# Shaping an antibody Fv against a SUKH superfamily protein

The target was a SUKH superfamily protein from Cytophagales, possibly a single domain of it. Its site consisted mostly of loops, with contributions from strands and a helix.

Target sequence: MDKTWLEPWGVVSESQKAAIKNQLQAEITLYHPLFEEQLEPIGRSFASDDVLFLREGGKLAVVHLTWSGPGDDEYPLTEFFSTWSEFASKKMALDNLSY

Starting Fv: VH: EVKLVESGGGLVQPGGSLRLACATSGFTFSDKSMSWVRQPPGKALEWLGFILGEDKGGTTEYSASVKGRFTISRDNSQSSLYLQMNTLRAEDSATYYCAREVPSYDKAIYYWGQGTLVTVSA VL: DIVMTQSPSSLAVSAGEKVTMNCKSSQSLLRSTYGINSLAWYQQKPGQSPKLLIYWASTRASGVPDRFTGSGSGTDFALTISSVQAEDLAVYYCKQYKNLWTFGGGTKLEIK

In silico complex, binder last:
Amino acid sequence: MDKTWLEPWGVVSESQKAAIKNQLQAEITLYHPLFEEQLEPIGRSFASDDVLFLREGGKLAVVHLTWSGPGDDEYPLTEFFSTWSEFASKKMALDNLSY
Amino acid sequence: EVKLVESGGGLVQPGGSLRLACATSGFTFSDKSMSWVRQPPGKALEWLGFILGEDKGGTTEYSASVKGRFTISRDNSQSSLYLQMNTLRAEDSATYYCAREVPSYDKAIYYWGQGTLVTVSA
Amino acid sequence: DIVMTQSPSSLAVSAGEKVTMNCKSSQSLLRSTYGINSLAWYQQKPGQSPKLLIYWASTRASGVPDRFTGSGSGTDFALTISSVQAEDLAVYYCKQYKNLWTFGGGTKLEIK
Repeated sequence: MDKTWLEPWGVVSESQKAAIKNQLQAEITLYHPLFEEQLEPIGRSFASDDVLFLREGGKLAVVHLTWSGPGDDEYPLTEFFSTWSEFASKKMALDNLSY
Repeated sequence: EVKLVESGGGLVQPGGSLRLACATSGFTFSDKSMSWVRQPPGKALEWLGFILGEDKGGTTEYSASVKGRFTISRDNSQSSLYLQMNTLRAEDSATYYCAREVPSYDKAIYYWGQGTLVTVSA
Repeated sequence: DIVMTQSPSSLAVSAGEKVTMNCKSSQSLLRSTYGINSLAWYQQKPGQSPKLLIYWASTRASGVPDRFTGSGSGTDFALTISSVQAEDLAVYYCKQYKNLWTFGGGTKLEIK
């Protein structure tokens, strides 16, 4: 990725992508706002279970994976961002300040 | 272009059975959820049930009105959705639609077929 | 099961008039974590399949004219057409999708 990362955020390694995608699909149910979206993991926090996913159209979502079974209409907790700049300023920078 | 085409409707006697099909094209069918909806002539729409994609084990759910009598299935190799209707009654007379609807956070996917008519009459 | 009740069952107005029709659910449709309501509005013109107008209670589907506005939260929802056009002759359905799916009974709109 050509993006600038601030700790604890960094790029998702290729070796981790399949496990993350499989776990996301295990947790997303038909009632969840991400149901049947095409999602690519591009970043993760090394201080939590938060994963940054690329959505259609350059939109983003941070998903707090539970690493357990199926969720519901609330879980896995998800934060939505329209652009990289919004994620960087509203999530990554704040996480960095408290790291 | 996404297309959904229902078929298999017709006249059937009470207590009989009928199998409806929905041929799909224009999208990758195997991992997509699908629904059946019916509408009796001049009456409201009624959702009947859904089936999830193979990535969710092909799980089905049904409305109380048809549970135990109707079965939704899919054949991913033919990109087709089915509704098996057993123990048919006069009140099952309706136009039957297949539908694909997915409301994500900030967009919606929705497609409906044109419907196939089922008439249950002695 | 979540029961959906629409009112009125029918109404007739002149072109250019404002109309509001209502949809009430037996349970809250609010997903408070995300601030969205699992409620959609459909338009069904005579002889046609239903067409999605509004999802998440207030978001217009692609290509839906600005005169269609969805509002409400929790259990009480409304569809407003700010200036009715002749082509708006249809039955309008609400549908909940919080737990399975349930349609309301419909509101028939006629243009005088």

The site included Q25, the loop from I28 to E37, the strand residues R55, E56 and K59, and the stretch from D73 to F80. Binder residues are marked VH or VL, and unmarked residues belong to the target. Numbering runs sequentially along each chain, without an antibody scheme. All structures and outcomes here were computed from predicted complexes, judged at the interface, and none was measured.

## 1. VH D106Y

In CDR-H3, VH D106 formed salt bridges with R55 and K59 and rested against K59, while lying near the like-charged E37. Tyrosine brought a large predicted loss. The candidate could not be placed reliably, so its contacts were unknown, but removing the charge that paired with two basic residues was a plausible cause.

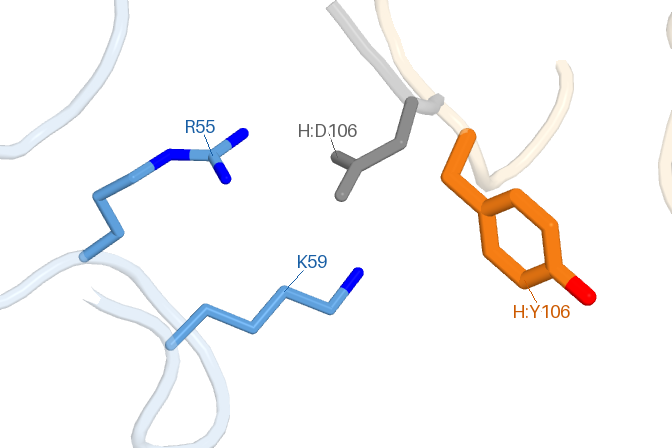
VH D106Y is overlaid on the earlier pose, with the old side chain gray, the new one orange, and target R55 and K59 blue. Dashes in these pictures mark polar contacts in a single prediction; the text counts only contacts that most of the models share.

## 2. VH S104I

Nearby, VH S104 lay against E37 and hydrogen-bonded to it. The change to isoleucine produced a large predicted loss. The new residue held no stable contact, and VH D106 no longer sat near E37 or packed against K59. The position probably needed a hydroxyl facing the E37 carboxylate.

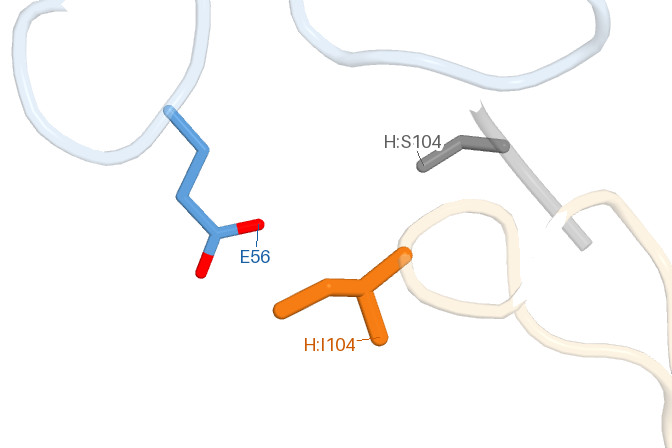
VH S104I is shown with target E56, the old binder overlaid on the new pose.

## 3. VL R31N

In CDR-L1, VL R31 hydrogen-bonded to the Y31 backbone and leaned on D73. Asparagine gave a predicted gain, and this candidate became the current lead. VL N31 bonded to the D73 backbone, while VL K98 gained a salt bridge with D73. The shorter, neutral residue may have made that acid more accessible to the lysine.

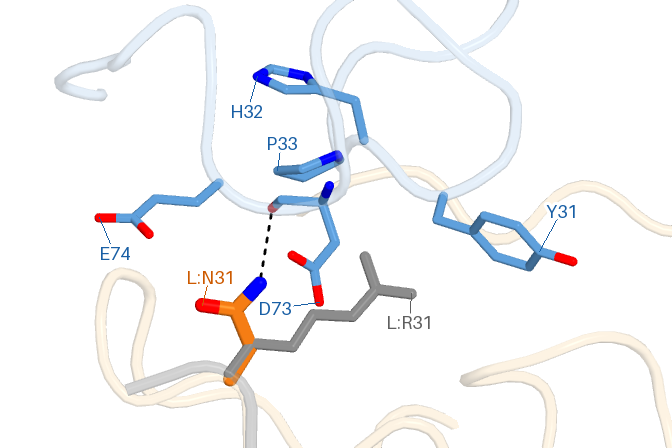
VL R31N is shown among target Y31, H32, P33, D73 and E74.

## 4. VL W101F

VL W101 in CDR-L3 had touched L30 in the starting design but had no consistent contact in the current lead. With phenylalanine the prediction was essentially unchanged, and the lead stayed. The smaller ring found no lasting partner either, suggesting that this position contributed little directly.

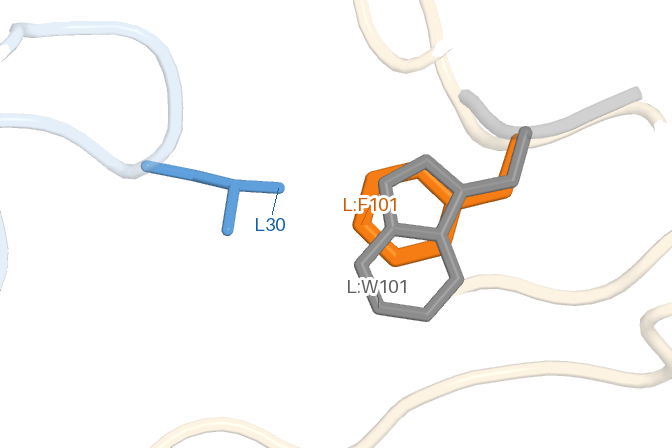
VL W101F is shown with target L30.

## 5. VH L52W

VH L52 in CDR-H2 only grazed L30 and F35. Replacing it with tryptophan led to a predicted loss. The indole did pack against both residues, so the contacts did not explain the result; its bulk may have been awkward to accommodate.

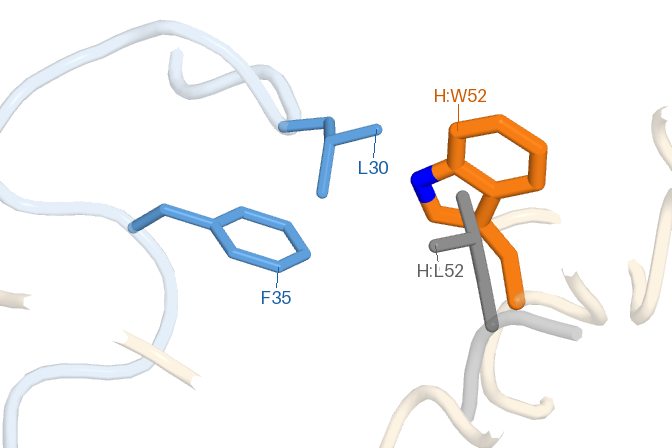
VH L52W appears beside target L30 and F35.

## 6. VH P103F

VH P103 in CDR-H3 made no persistent contact with the target. A predicted gain followed the change to phenylalanine, which was carried forward. VH F103 also lacked a stable contact, leaving no direct explanation. Replacing the constrained proline might have helped the loop present its neighbouring residues.

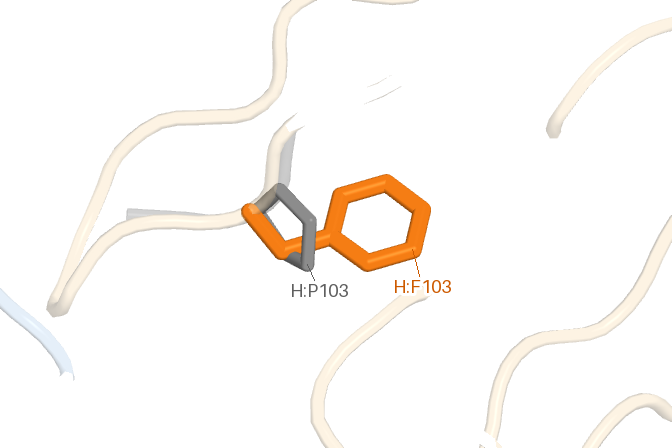
VH P103F is shown with no target residue close enough to draw.

## 7. VL N31L + VL T33H

In CDR-L1, VL N31 bonded to the D73 backbone, and VL T33 touched and hydrogen-bonded to E74. Together the changes yielded a predicted gain, and both entered the current lead.

VL L31 packed against P33 and D73. VL H33 rested on L77, bonded to the T78 backbone and used its own backbone to bond to E74. New hydrogen bonds also joined VL S32 to E74 and VL Y34 to H32. The whole loop seemed better seated, although neither change could be credited alone.

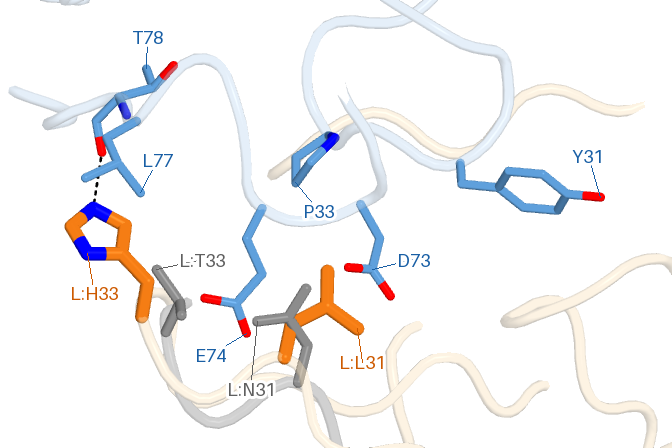
VL N31L + VL T33H are shown with target Y31, P33, D73, E74, L77 and T78.

## 8. VH R100K

VH R100 in CDR-H3 formed a salt bridge with E36. Lysine brought neither a predicted gain nor a loss and was not adopted. It preserved the bridge, so either positive side chain appeared adequate.

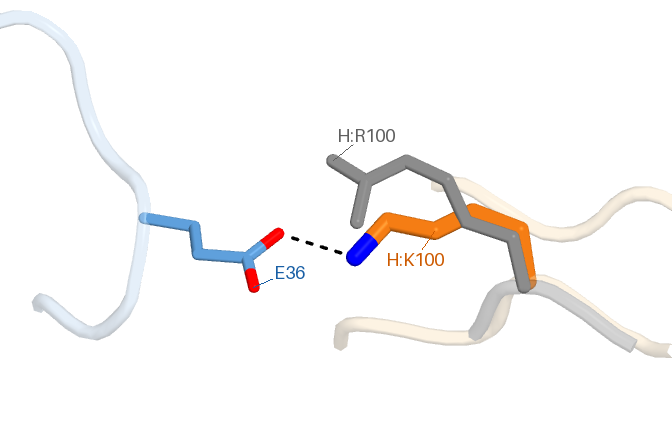
VH R100K is shown facing target E36.

## 9. VH S33T + VL N99D

VH S33 in CDR-H1 touched F35 and bonded to E36 through both backbone and side chain, while VL N99 in CDR-L3 merely brushed Y31. The candidate was predicted to be level with the current lead, which was retained. VH T33 kept both bonds without the F35 packing, and VL D99 remained peripheral. The preserved bonds to E36 may have been what mattered.

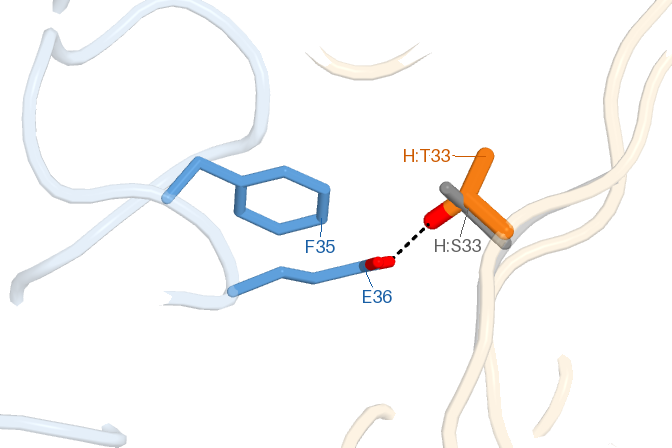
VH S33T appears with target F35 and E36.

## 10. VH F50T + VH Y105I

VH F50 in CDR-H2 lay against L30. VH Y105 in CDR-H3 packed against P33 and F80 and shared a backbone-to-backbone hydrogen bond with P33. The prediction hardly moved, and neither change was kept.

Both smaller residues maintained those contacts. VH L52 and VH K56 gained packing with F35, and VH K56 added a bond to Q25, while VH D106 lost its packing with K59. Aromatic rings seemed dispensable here, although opposing effects could have cancelled.

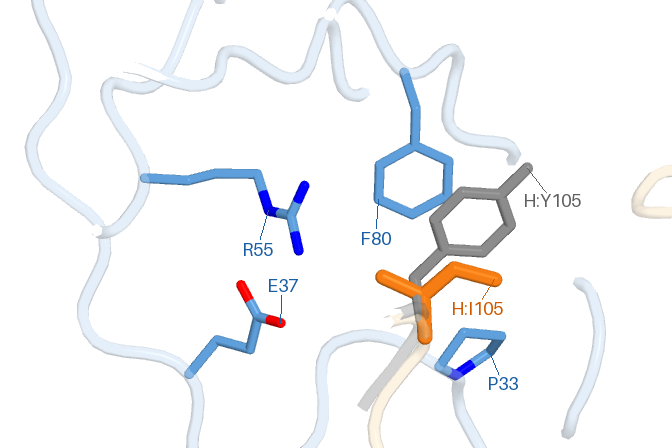
VH Y105I is shown among target P33, E37, R55 and F80.

## 11. VH S104T

VH S104 still touched E37 and hydrogen-bonded to it. Threonine was neutral in the prediction, so serine stayed. Both contacts survived, though VH D106 stopped packing against K59. Threonine is branched like isoleucine but retains a hydroxyl, which supported the inference that the hydrogen bond mattered.

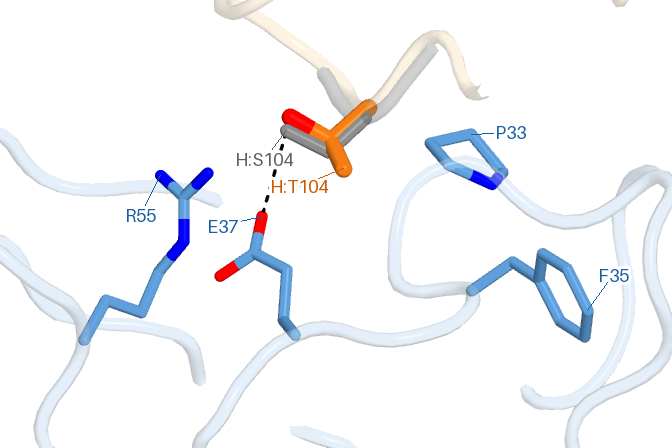
VH S104T is shown with target P33, F35, E37 and R55.

## 12. VL Y34N + VL K98M

VL Y34 in CDR-L1 nestled against P33, E74, T78 and F80, and hydrogen-bonded to H32 and the backbones of E74, P76 and T78. VL K98 in CDR-L3 formed a salt bridge with D73. The pair of changes caused a predicted loss.

VL N34 touched only F80, and VL M98 met D73 without a charge. New contacts from VH L52 and VH K56 to F35, and from VH E61 to Y31, did not compensate. Either change, or both, could have been responsible.

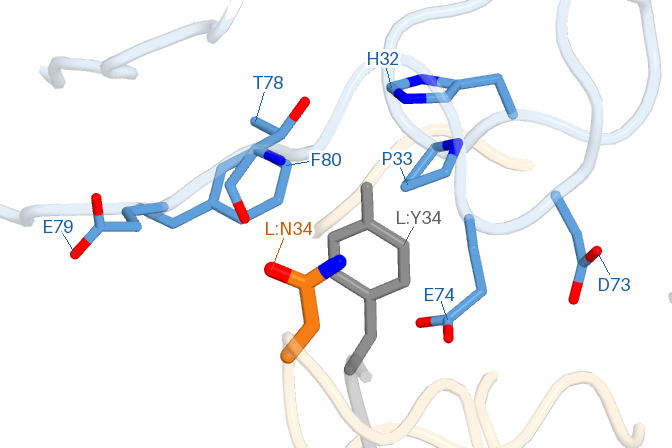
VL Y34N appears among target H32, P33, D73, E74, T78, E79 and F80.

## 13. VL Y34A

This candidate altered only VL Y34, with its broad packing and its bonds to H32 and the target backbone. The result was a predicted loss. Alanine scarcely reached T78 and F80, VH Y105 lost its packing with P33, and VL H33 lost its bond to T78. The VH contacts gained in the previous candidate reappeared, but the tyrosine seemed to be an anchor they could not replace.

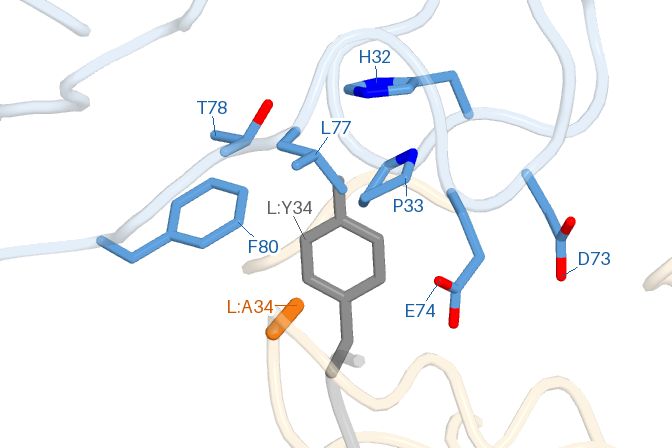
VL Y34A is shown with target H32, P33, D73, E74, L77, T78 and F80.

## 14. VL Y34W

Tryptophan next replaced VL Y34, whose ring lay against P33, E74, T78 and F80. This too ended in a predicted loss. VL W34 kept that packing and added H32, but exchanged the tyrosine's hydrogen bonds for a bond to the D73 backbone. A bond from VL S32 to E74 and the packing of VH D106 against K59 also disappeared. Aromatic bulk apparently could not substitute for the tyrosine's polar network.

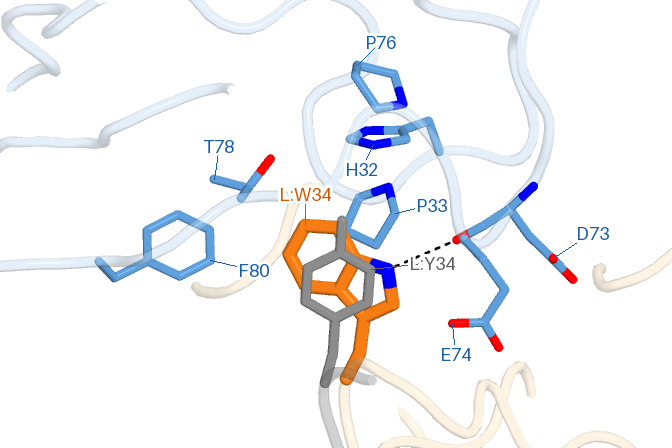
VL Y34W is shown among target H32, P33, D73, E74, P76, T78 and F80.

## 15. VH K56A + VL L31Y

VH K56 in CDR-H2 bonded to the backbones of Q25 and I28, and VL L31 rested on P33 and D73. The candidate suffered a large predicted loss.

VH A56 had no stable contact, though the VH D55 backbone picked up Q25. VL Y31 kept the leucine's packing and bonded to the backbone of target Y31, while VL S32 and VL H33 each lost a bond to E74. The missing lysine, a crowded CDR-L1, or both could have accounted for the loss.

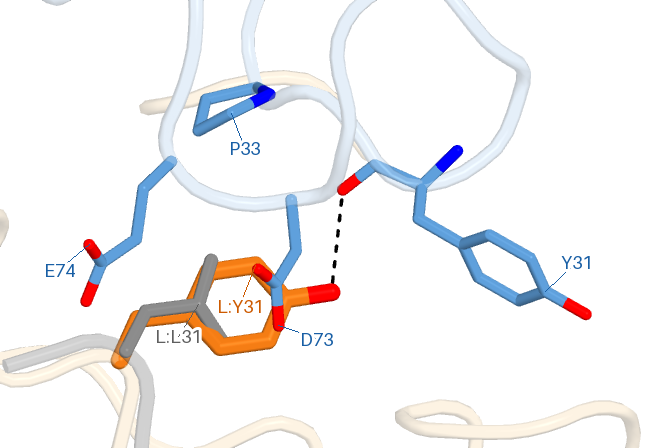
VL L31Y appears with target Y31, P33, D73 and E74.

## 16. VL L31I

VL L31, packed against P33 and D73, was changed to its isomer. No appreciable predicted difference emerged, and leucine remained. VL I31 touched D73 and E74, and VL H33 gained packing with E74 as VL S32 lost a bond to it. Either aliphatic shape seemed to fit.

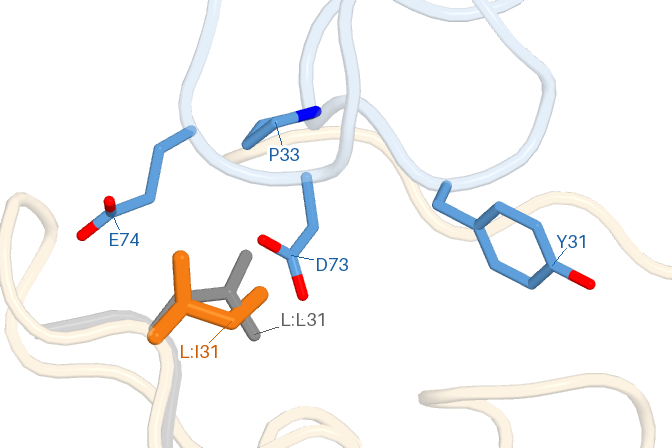
VL L31I is shown beside target Y31, P33, D73 and E74.

## 17. VL L100G

VL L100 in CDR-L3 hydrogen-bonded to Y31 through its backbone. Glycine left the prediction about the same and was not carried forward. The bond persisted, probably because it required no side chain.

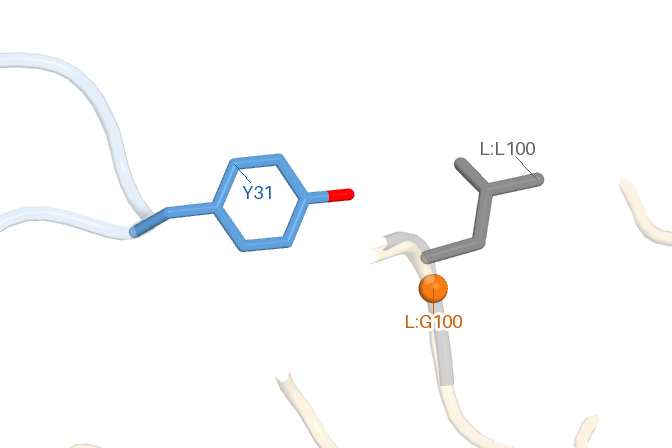
VL L100G is shown with target Y31.

## The resulting design

The best design was candidate 7, which carried VH P103F + VL R31L + VL T33H relative to the start. It represented a large predicted gain overall, with a confidently modelled interface.

Final Fv: VH: EVKLVESGGGLVQPGGSLRLACATSGFTFSDKSMSWVRQPPGKALEWLGFILGEDKGGTTEYSASVKGRFTISRDNSQSSLYLQMNTLRAEDSATYYCAREVFSYDKAIYYWGQGTLVTVSA VL: DIVMTQSPSSLAVSAGEKVTMNCKSSQSLLLSHYGINSLAWYQQKPGQSPKLLIYWASTRASGVPDRFTGSGSGTDFALTISSVQAEDLAVYYCKQYKNLWTFGGGTKLEIK

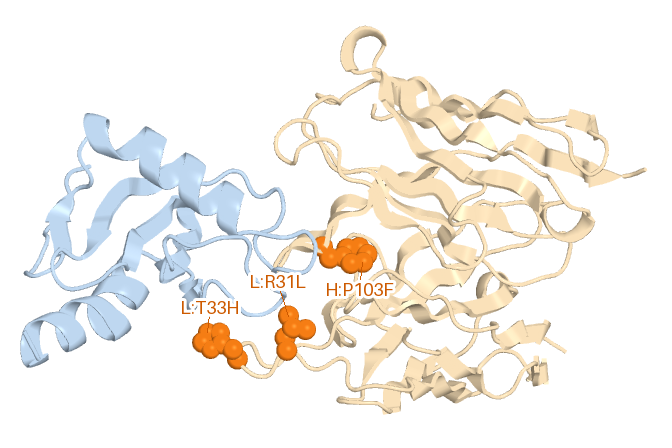
The final complex is shown with the target pale blue, the binder pale orange, and side chains that differ from the start as orange spheres.

## What this target wanted from a binder

In CDR-H3, the predictions favored chemistry matched to the target's charged residues: aspartate at VH 106 for R55 and K59, a small hydroxyl side chain at VH 104 for E37, and arginine or lysine at VH 100 for E36. They also preferred phenylalanine to proline at VH 103, for reasons the contacts did not reveal.

In CDR-L1, they favored tyrosine at VL 34, which combined packing with hydrogen bonds, and leucine or isoleucine at VL 31 together with histidine at VL 33. The lysines at VH 56 and VL 98 looked worth keeping, although neither was changed alone.

The predictions argued against removing the charge at VH 106 or the hydroxyl at VH 104, shrinking or enlarging VL Y34, and placing tryptophan at VH 52. They were more tolerant where a backbone hydrogen bond survived the change, as at VL 100.